# Side-chain swaps in a minibinder against CheW

The target was the chemotaxis protein CheW from Roseobacteraceae, an adaptor that couples chemoreceptors to the kinase CheA. Its binding site consisted mainly of strands, flanked by loops and a short helical stretch.

Target sequence: MTDTEKQTDTSSIELLSFRVGGQDYSVDIMSVREIRGAAKATSLPHAPPFVKGVINLRGTVLPILDLSARLGLKTGDDTERNVIIVVDIGGRTAGLMVDAVSDILAIPTEEMQAPPDLAADHAQTFVSSLTIVDGRMIRILDLDAVMPPQGEEAA

Starting binder, a helical protein of 93 residues: MSYVERIKERASQTIERLSKVIEKRKDDPELPELLVGIAGAIIVNIFLEGLREGEKDAVLEAIDEIESNKELMKVLKGKFKMNIKLVRKYPNQ

Modelled complex:
């Protein structure tokens, strides 16, 4: 039984929303470290197809993920307007390449919904929750699921 | 309410939401650069949305107002100028 000595404030989650593959997605803004314009990535041999390569960001080497490819969406719109969202989750840093940054949203936690369990929808495996803003669905990424698998330790 | 006033109101809402980010990340020494990047990217996207909605004159007027504010342009830095150049170059896309 929890004591009523509690946080009574309505809590909210601040999301950075963006467009990728013609759809609206978002990430917890607390995971965002930087937003920058497109950069030429150095390819990596043997990397998963959605990894475009690595960049050197002020001395830090980080992978650049083609988020539309990761989600199984339409790809191929490499433009000067592409944006890289640098995120940090679980001590790992990566750049997510998206089509455009849209806005910051402040969503009451009670308005967050679990995503439907649709096994045939590949993109849903990367969504932790969703919300509806002005009649539009905004999907919140599960950043741990989006990140490339870590290598196995040598036994 | 005019389209320019709607842009200003949306920008004000973004600023308020940024204040919550500032409160949650007050100990992050890189926060100022992050805020500039977020604000710049969102402002540019607002302008691109306006162009797609056929509000070219209002968007160009808002850009001129922002660029004439030297104090604001010092904060937004060159990244904003580069993005605005692309907005002016491709107004129908």
């Amino acid at each position: 039984m929890t004591d009523t000595e509690k946080q009574t404030d309505t809590s909210s989650i601040e999301l950075l929303s963006f467009r990728v593959g013609g759809q609206d997605y978002s990430v917890d803004i607390m995971s965002v470290r930087e937003i920058r314009g497109a950069a030429k990535a150095t390819s990596l041999p043997h990397a998963p197809p959605f990894v475009k390569g690595v960049i050197n960001l002020r001395g830090t080497v980080l992978p650049i993920l083609d988020l539309s490819a990761r989600l199984g969406l339409k790809t191929g719109d490499d433009t000067e307007r592409n944006v890289i969202i640098v995120v940090d989750i679980g001590g790992r840093t990566a750049g997510l390449m998206v089509d455009a940054v849209s806005d910051i949203l402040a969503i009451p936690t009670e308005e967050m919904q679990a995503p439907p369990d649709l096994a045939a929808d590949h993109a849903q495996t990367f969504v932790s929750s969703l919300t509806i803003v002005d009649g539009r669905m905004i999907r919140i990424l599960d950043l741990d699921a989006v990140m490339p698998p870590q290598g196995e330790e040598a036994a | 309410m005019s389209y320019v006033e709607r842009i200003k109101e949306r920008a004000s809402q973004t600023i308020e939401r940024l204040s919550k980010v500032i409160e949650k990340r007050k100990d992050d020494p890189e926060l100022p650069e992050l805020l500039v990047g977020i604000a710049g990217a969102i402002i540019v996207n607002i302008f691109l949305e306006g162009l797609r909605e056929g509000e070219k004159d209002a968007v160009l007027e808002a850009i001129d107002e922002i660029e004439s504010n030297k104090e604001l342009m010092k904060v937004l830095k060159g990244k904003f100028k580069m993005n605005i150049k692309l907005v002016r170059k491709y107004p129908n896309q």

The site combined nonpolar target residues (Ile29, Met30, Ile35, Val101, Ile104) with charged ones (Glu14, Arg33, Asp103), and the binder met it chiefly through helices 1 and 2. All structures and outcomes were computed, and none was confirmed by experiment. Each trial applied a swap to the current lead, initially the starting binder, and was judged against that lead.

## Trial 1: A62V

Under A62V, predicted affinity for the target went up sharply. Neither alanine nor valine at this helix 3 position contacted the target steadily. Elsewhere, binder Arg10 gained a hydrogen bond to the backbone of target Ser102, and binder Lys24 packed against target Glu14. The larger side chain may have acted indirectly, by adjusting the binder's own packing. This variant became the current lead.

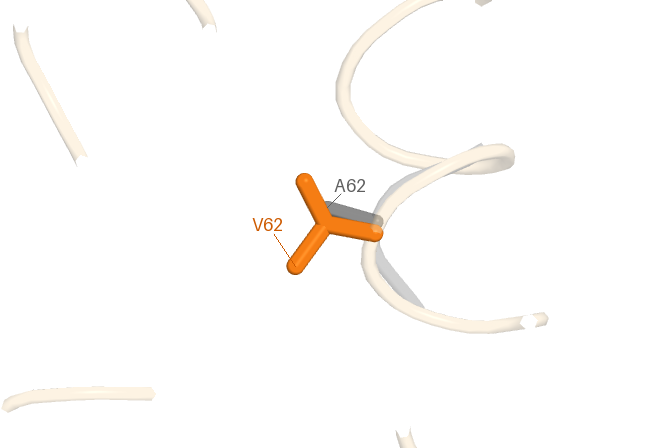
A62V, with no target residue near enough to draw; close-ups show the old side chain in gray, the new in orange and target residues in blue. In every panel, a dashed line is a polar contact in that particular model; the description keeps to bonds found in a majority of the models.

## Trial 2: R25Y

After R25Y, predicted affinity was much lower. In helix 1, Arg25 had hydrogen-bonded to the backbone of target Ile29 and Val32 while resting against Met30. Tyrosine kept only the Met30 contact, the binder shifted, and its Arg10 lost hold of target Ser102 and Asp103. A rigid ring probably could not replace arginine's flexible reach and multiple hydrogen-bond donors.

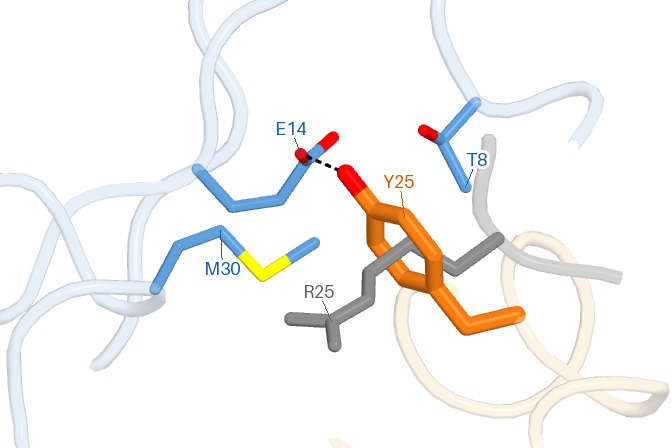
R25Y beside target Thr8, Glu14 and Met30.

## Trial 3: N45T

Given N45T, modelled binding stayed about level. Threonine, small and polar like the asparagine it replaced in helix 2, kept the hydrogen bond to the backbone of target Val101 but no longer packed against that residue. The packing apparently mattered little, and the swap was not carried forward.

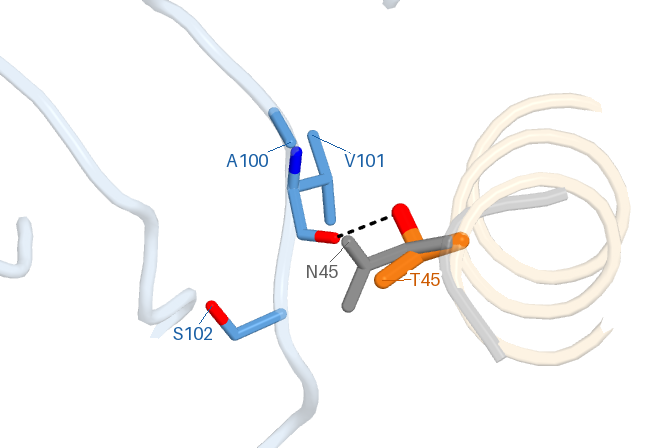
N45T beside target Ala100, Val101 and Ser102.

## Trial 4: L31R

Under L31R, the predicted interface became far weaker. Leu31, in helix 2, had made no steady target contact. Arginine reached target Met30, but the binder moved, losing the links from its Arg10 to target Ser102 and Asp103 and from its Lys20 to target Glu14. The new contact evidently did not compensate.

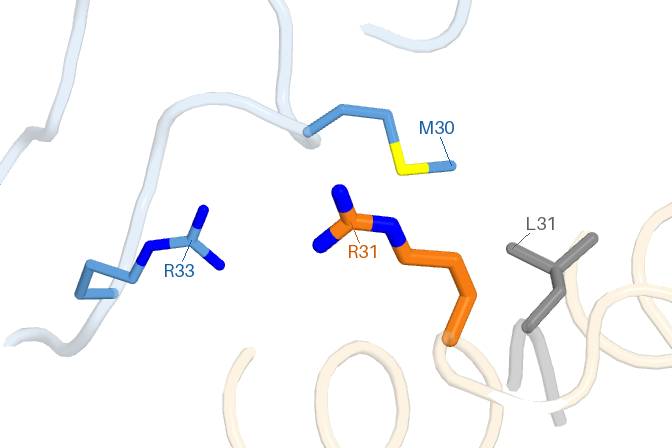
L31R beside target Met30 and Arg33.

## Trial 5: N83D

Under N83D, computed affinity went up. The swap put a negative charge on helix 5, but neither asparagine nor aspartate engaged the target steadily, so the contacts did not explain the gain. The current lead became A62V/N83D.

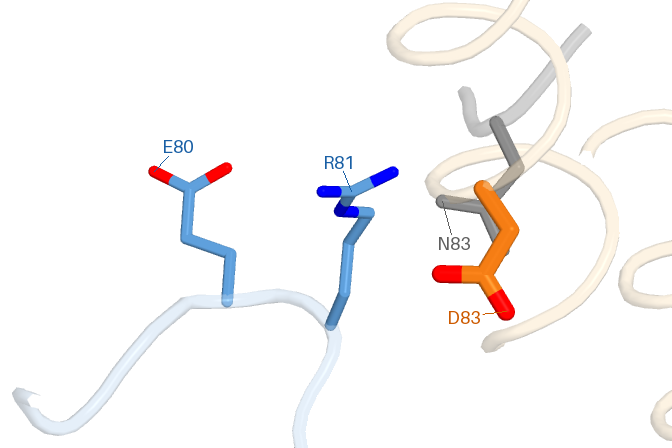
N83D near target Glu80 and Arg81.

## Trial 6: L31R

After L31R, now made on A62V/N83D, predicted affinity was again much lower. This time arginine, like leucine, had no steady target contact, and binder Lys24 lost its hydrogen bond to the backbone of target Ser12. Both results suggested that leucine helped support the binder's own shape, a role ill suited to a charged side chain.

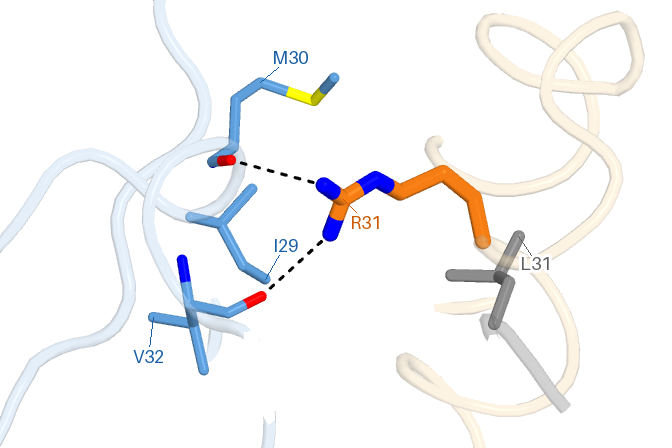
L31R near target Ile29, Met30 and Val32.

## Trial 7: R25Y

Given R25Y on the newer lead, modelled binding dropped steeply. Tyrosine stayed against target Met30 and found a hydrogen bond to Glu14, but arginine's bonds to the Ile29 and Val32 backbone were again lost. The binder shifted and its Arg10 disengaged, suggesting that those backbone bonds helped fix its orientation.

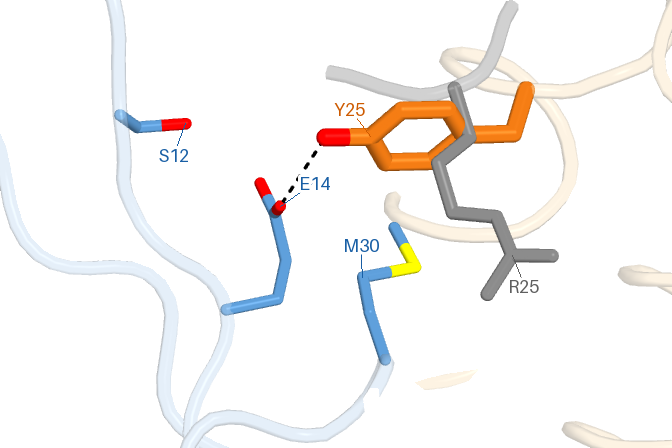
R25Y beside target Ser12, Glu14 and Met30.

## Trial 8: V21L

Under V21L, the predicted interface became weaker. Val21, in helix 1, had fitted against target Glu14 and Ile29, whereas leucine touched only Ile29. Binder Lys24 also lost its bond to target Ser12, and binder Arg25 came close to the like-charged target Arg33. Although equally nonpolar, the longer side chain seemed to fit this space less well.

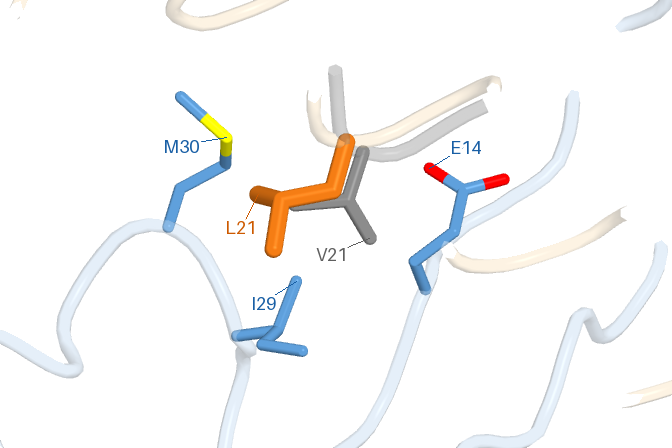
V21L beside target Glu14, Ile29 and Met30.

## Trial 9: L18F

Under L18F, predicted affinity held roughly steady. Phenylalanine packed from helix 1 onto target Ile104, as leucine had, while binder Arg25 approached target Arg33. This nonpolar contact appeared to tolerate a ring without profiting from it, and the lead kept leucine.

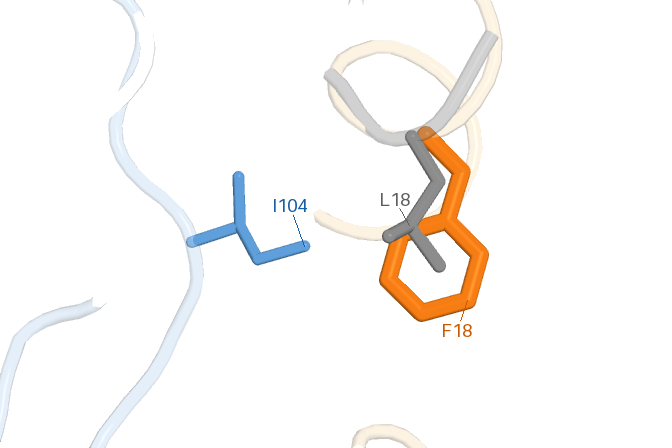
L18F beside target Ile104.

## Trial 10: T14K

After T14K, computed affinity was far lower. Thr14, in helix 1, had hydrogen-bonded to target Asp103. Lysine packed against that aspartate and formed a salt bridge with it, but binder Arg10 lost both its own bridge to Asp103 and its bond to Ser102. Binder Arg17 also left target Leu105. The lysine probably competed with Arg10 for the same carboxylate.

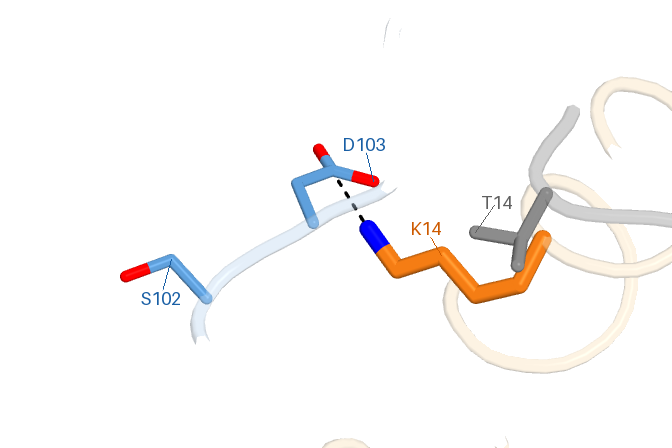
T14K beside target Ser102 and Asp103.

## Trial 11: N45Y

Given N45Y, modelled binding dropped sharply. Asn45 in the current lead simply packed against target Val101. Tyrosine retained that contact, reached Val83 and hydrogen-bonded to the Gly37 backbone. However, the binder was displaced, pulling its Arg10 from target Ser102 and Asp103 and its Leu18 from target Ile104. Where threonine had been tolerated, the ring was probably too bulky.

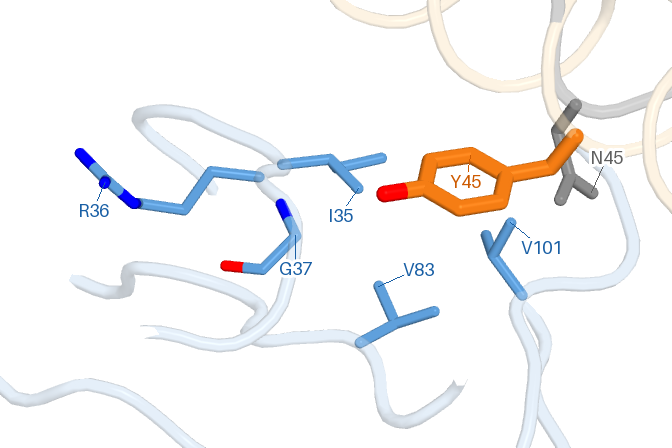
N45Y beside target Ile35, Arg36, Gly37, Val83 and Val101.

## Trial 12: L34Y

Under L34Y, the predicted interface became much weaker. Leu34, in helix 2, had lain against target Val32 and Glu34, whereas tyrosine lay against Arg33. The binder settled differently, and its Arg10 and Lys20 lost their target contacts. The larger, more polar side chain seemed unable to occupy leucine's place.

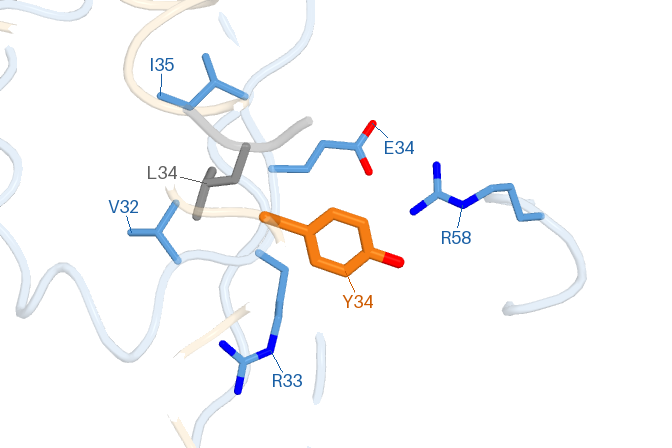
L34Y near target Val32, Arg33, Glu34, Ile35 and Arg58.

## Trial 13: R17F

Under R17F, predicted affinity went down. Arg17, in helix 1, had packed along target Ile104 and Leu105 and hydrogen-bonded to the Ile104 backbone. Phenylalanine extended the packing to Ala106, but its ring had no donor for that bond, which likely outweighed the added nonpolar contact.

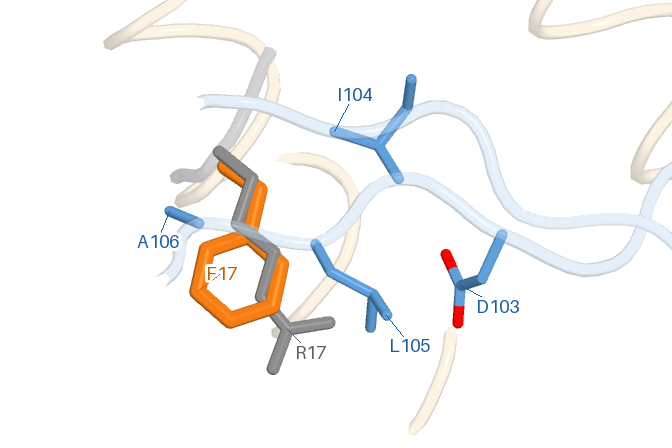
R17F beside target Asp103, Ile104, Leu105 and Ala106.

## Trial 14: R17Y

After R17Y, computed affinity was likewise lower. Tyrosine covered target Ile104, Leu105 and Ala106, and binder Ile38 gained contact with target Ile29. Its hydroxyl did not restore arginine's backbone bond, supporting the inference that this strand rewarded a well-placed donor more than aromatic surface.

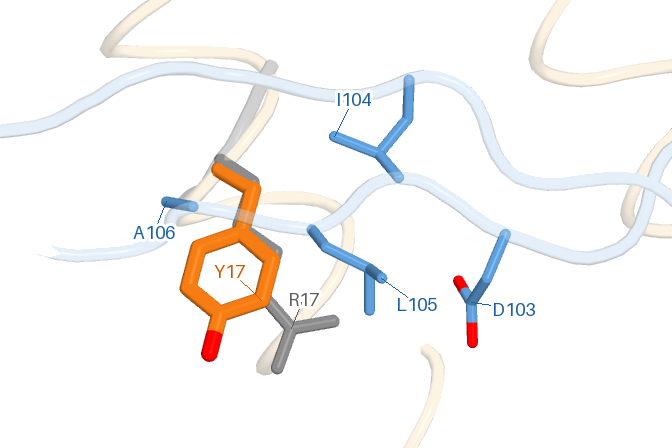
R17Y beside target Asp103, Ile104, Leu105 and Ala106.

## Trial 15: A41V

Given A41V, modelled binding fell steeply. Both side chains packed from helix 2 onto target Val101. With valine, binder Ile38 reached target Ile29, but binder Thr14 lost its hydrogen bond to target Asp103. The branched side chain may have wedged open a closely fitted part of the interface.

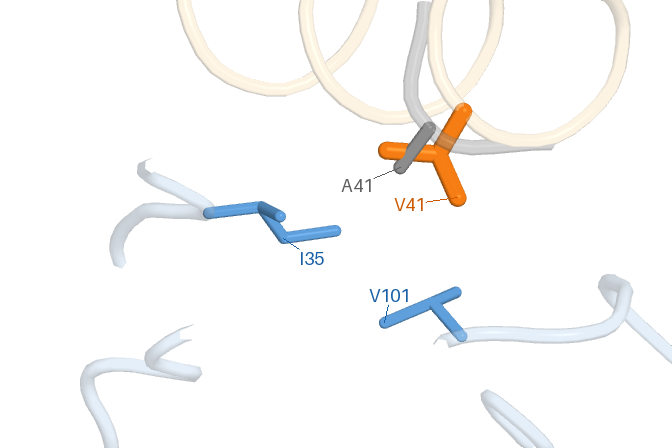
A41V beside target Ile35 and Val101.

## Trial 16: T14N

Under T14N, the predicted interface became neither appreciably stronger nor weaker. Asparagine kept threonine's hydrogen bond to target Asp103, packed against it and added a bond to the Ile104 backbone. Binder Arg25 drew near target Arg33, perhaps offsetting these additions. Unlike lysine, this neutral residue left the binder's Arg10 contacts intact. The lead kept threonine.

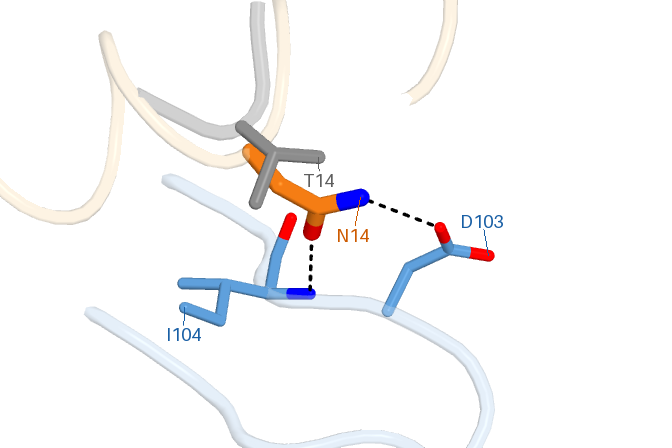
T14N beside target Asp103 and Ile104.

## Trial 17: L86R

Under L86R, predicted affinity held about steady. Leu86, in helix 5, had no steady target contact in the current lead. Arginine packed against target Arg81 but also brought like charges together, and the two effects may have cancelled. The swap was not retained.

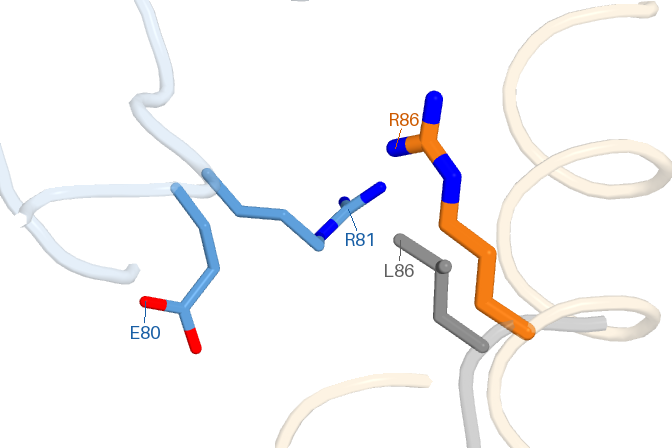
L86R near target Glu80 and Arg81.

## Trial 18: V21A

After V21A, predicted affinity was far lower. No reliable binding arrangement emerged, so alanine's contacts could not be assessed. Shortening the side chain presumably removed valine's packing against target Glu14 and Ile29. Together with V21L, this suggested a space closely matched to valine.

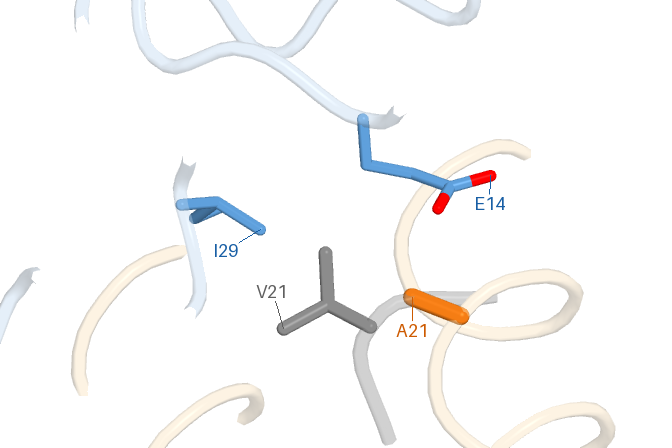
V21A with target Glu14 and Ile29.

## The resulting design

The best design overall was A62V/N83D. It had a confidently modelled interface and was predicted to bind far better than the starting binder, although neither swapped residue contacted the target steadily.

Final sequence: MSYVERIKERASQTIERLSKVIEKRKDDPELPELLVGIAGAIIVNIFLEGLREGEKDAVLEVIDEIESNKELMKVLKGKFKMDIKLVRKYPNQ

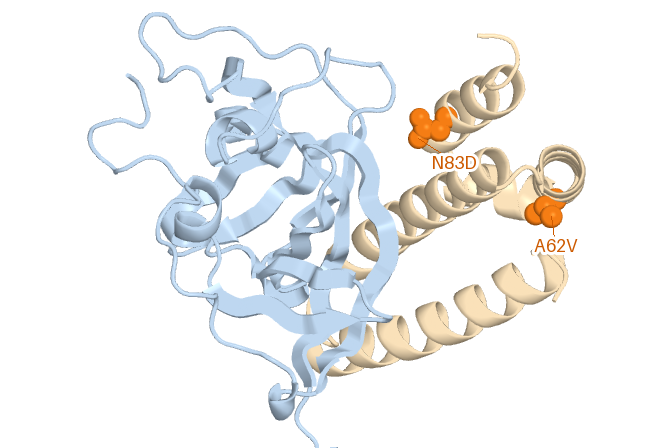
The whole final complex, with the target in pale blue, the binder in pale orange and the side chains that differ from the start as orange spheres.

## What the predictions favored against CheW

On helix 1, the predictions favored side chains that hydrogen-bonded to exposed target backbone: binder Arg10 to Ser102, Arg17 to Ile104, Lys24 to Ser12, and Arg25 to Ile29 and Val32. Arg10 and Lys24 also formed salt bridges with target Asp103 and Glu14, respectively, although neither was itself swapped. Binder position 14 suited a small, neutral partner for Asp103, either threonine or asparagine.

Between these polar anchors, they favored closely sized nonpolar residues: binder Val21 against target Ile29, Leu34 against Val32, Ala41 against Val101, and leucine or phenylalanine at position 18 against Ile104. Binder position 45 accepted asparagine or threonine. Away from direct contact, the preferred binder residues were Leu31, Val62 and Asp83.

The changes to avoid in the binder were aromatic rings in place of Arg17 or Arg25, positive charge at 14 or 31, extra bulk at 34, 41 or 45, and either lengthening or shortening Val21. Added contacts did not raise predicted affinity when they came at the expense of the existing hydrogen bonds.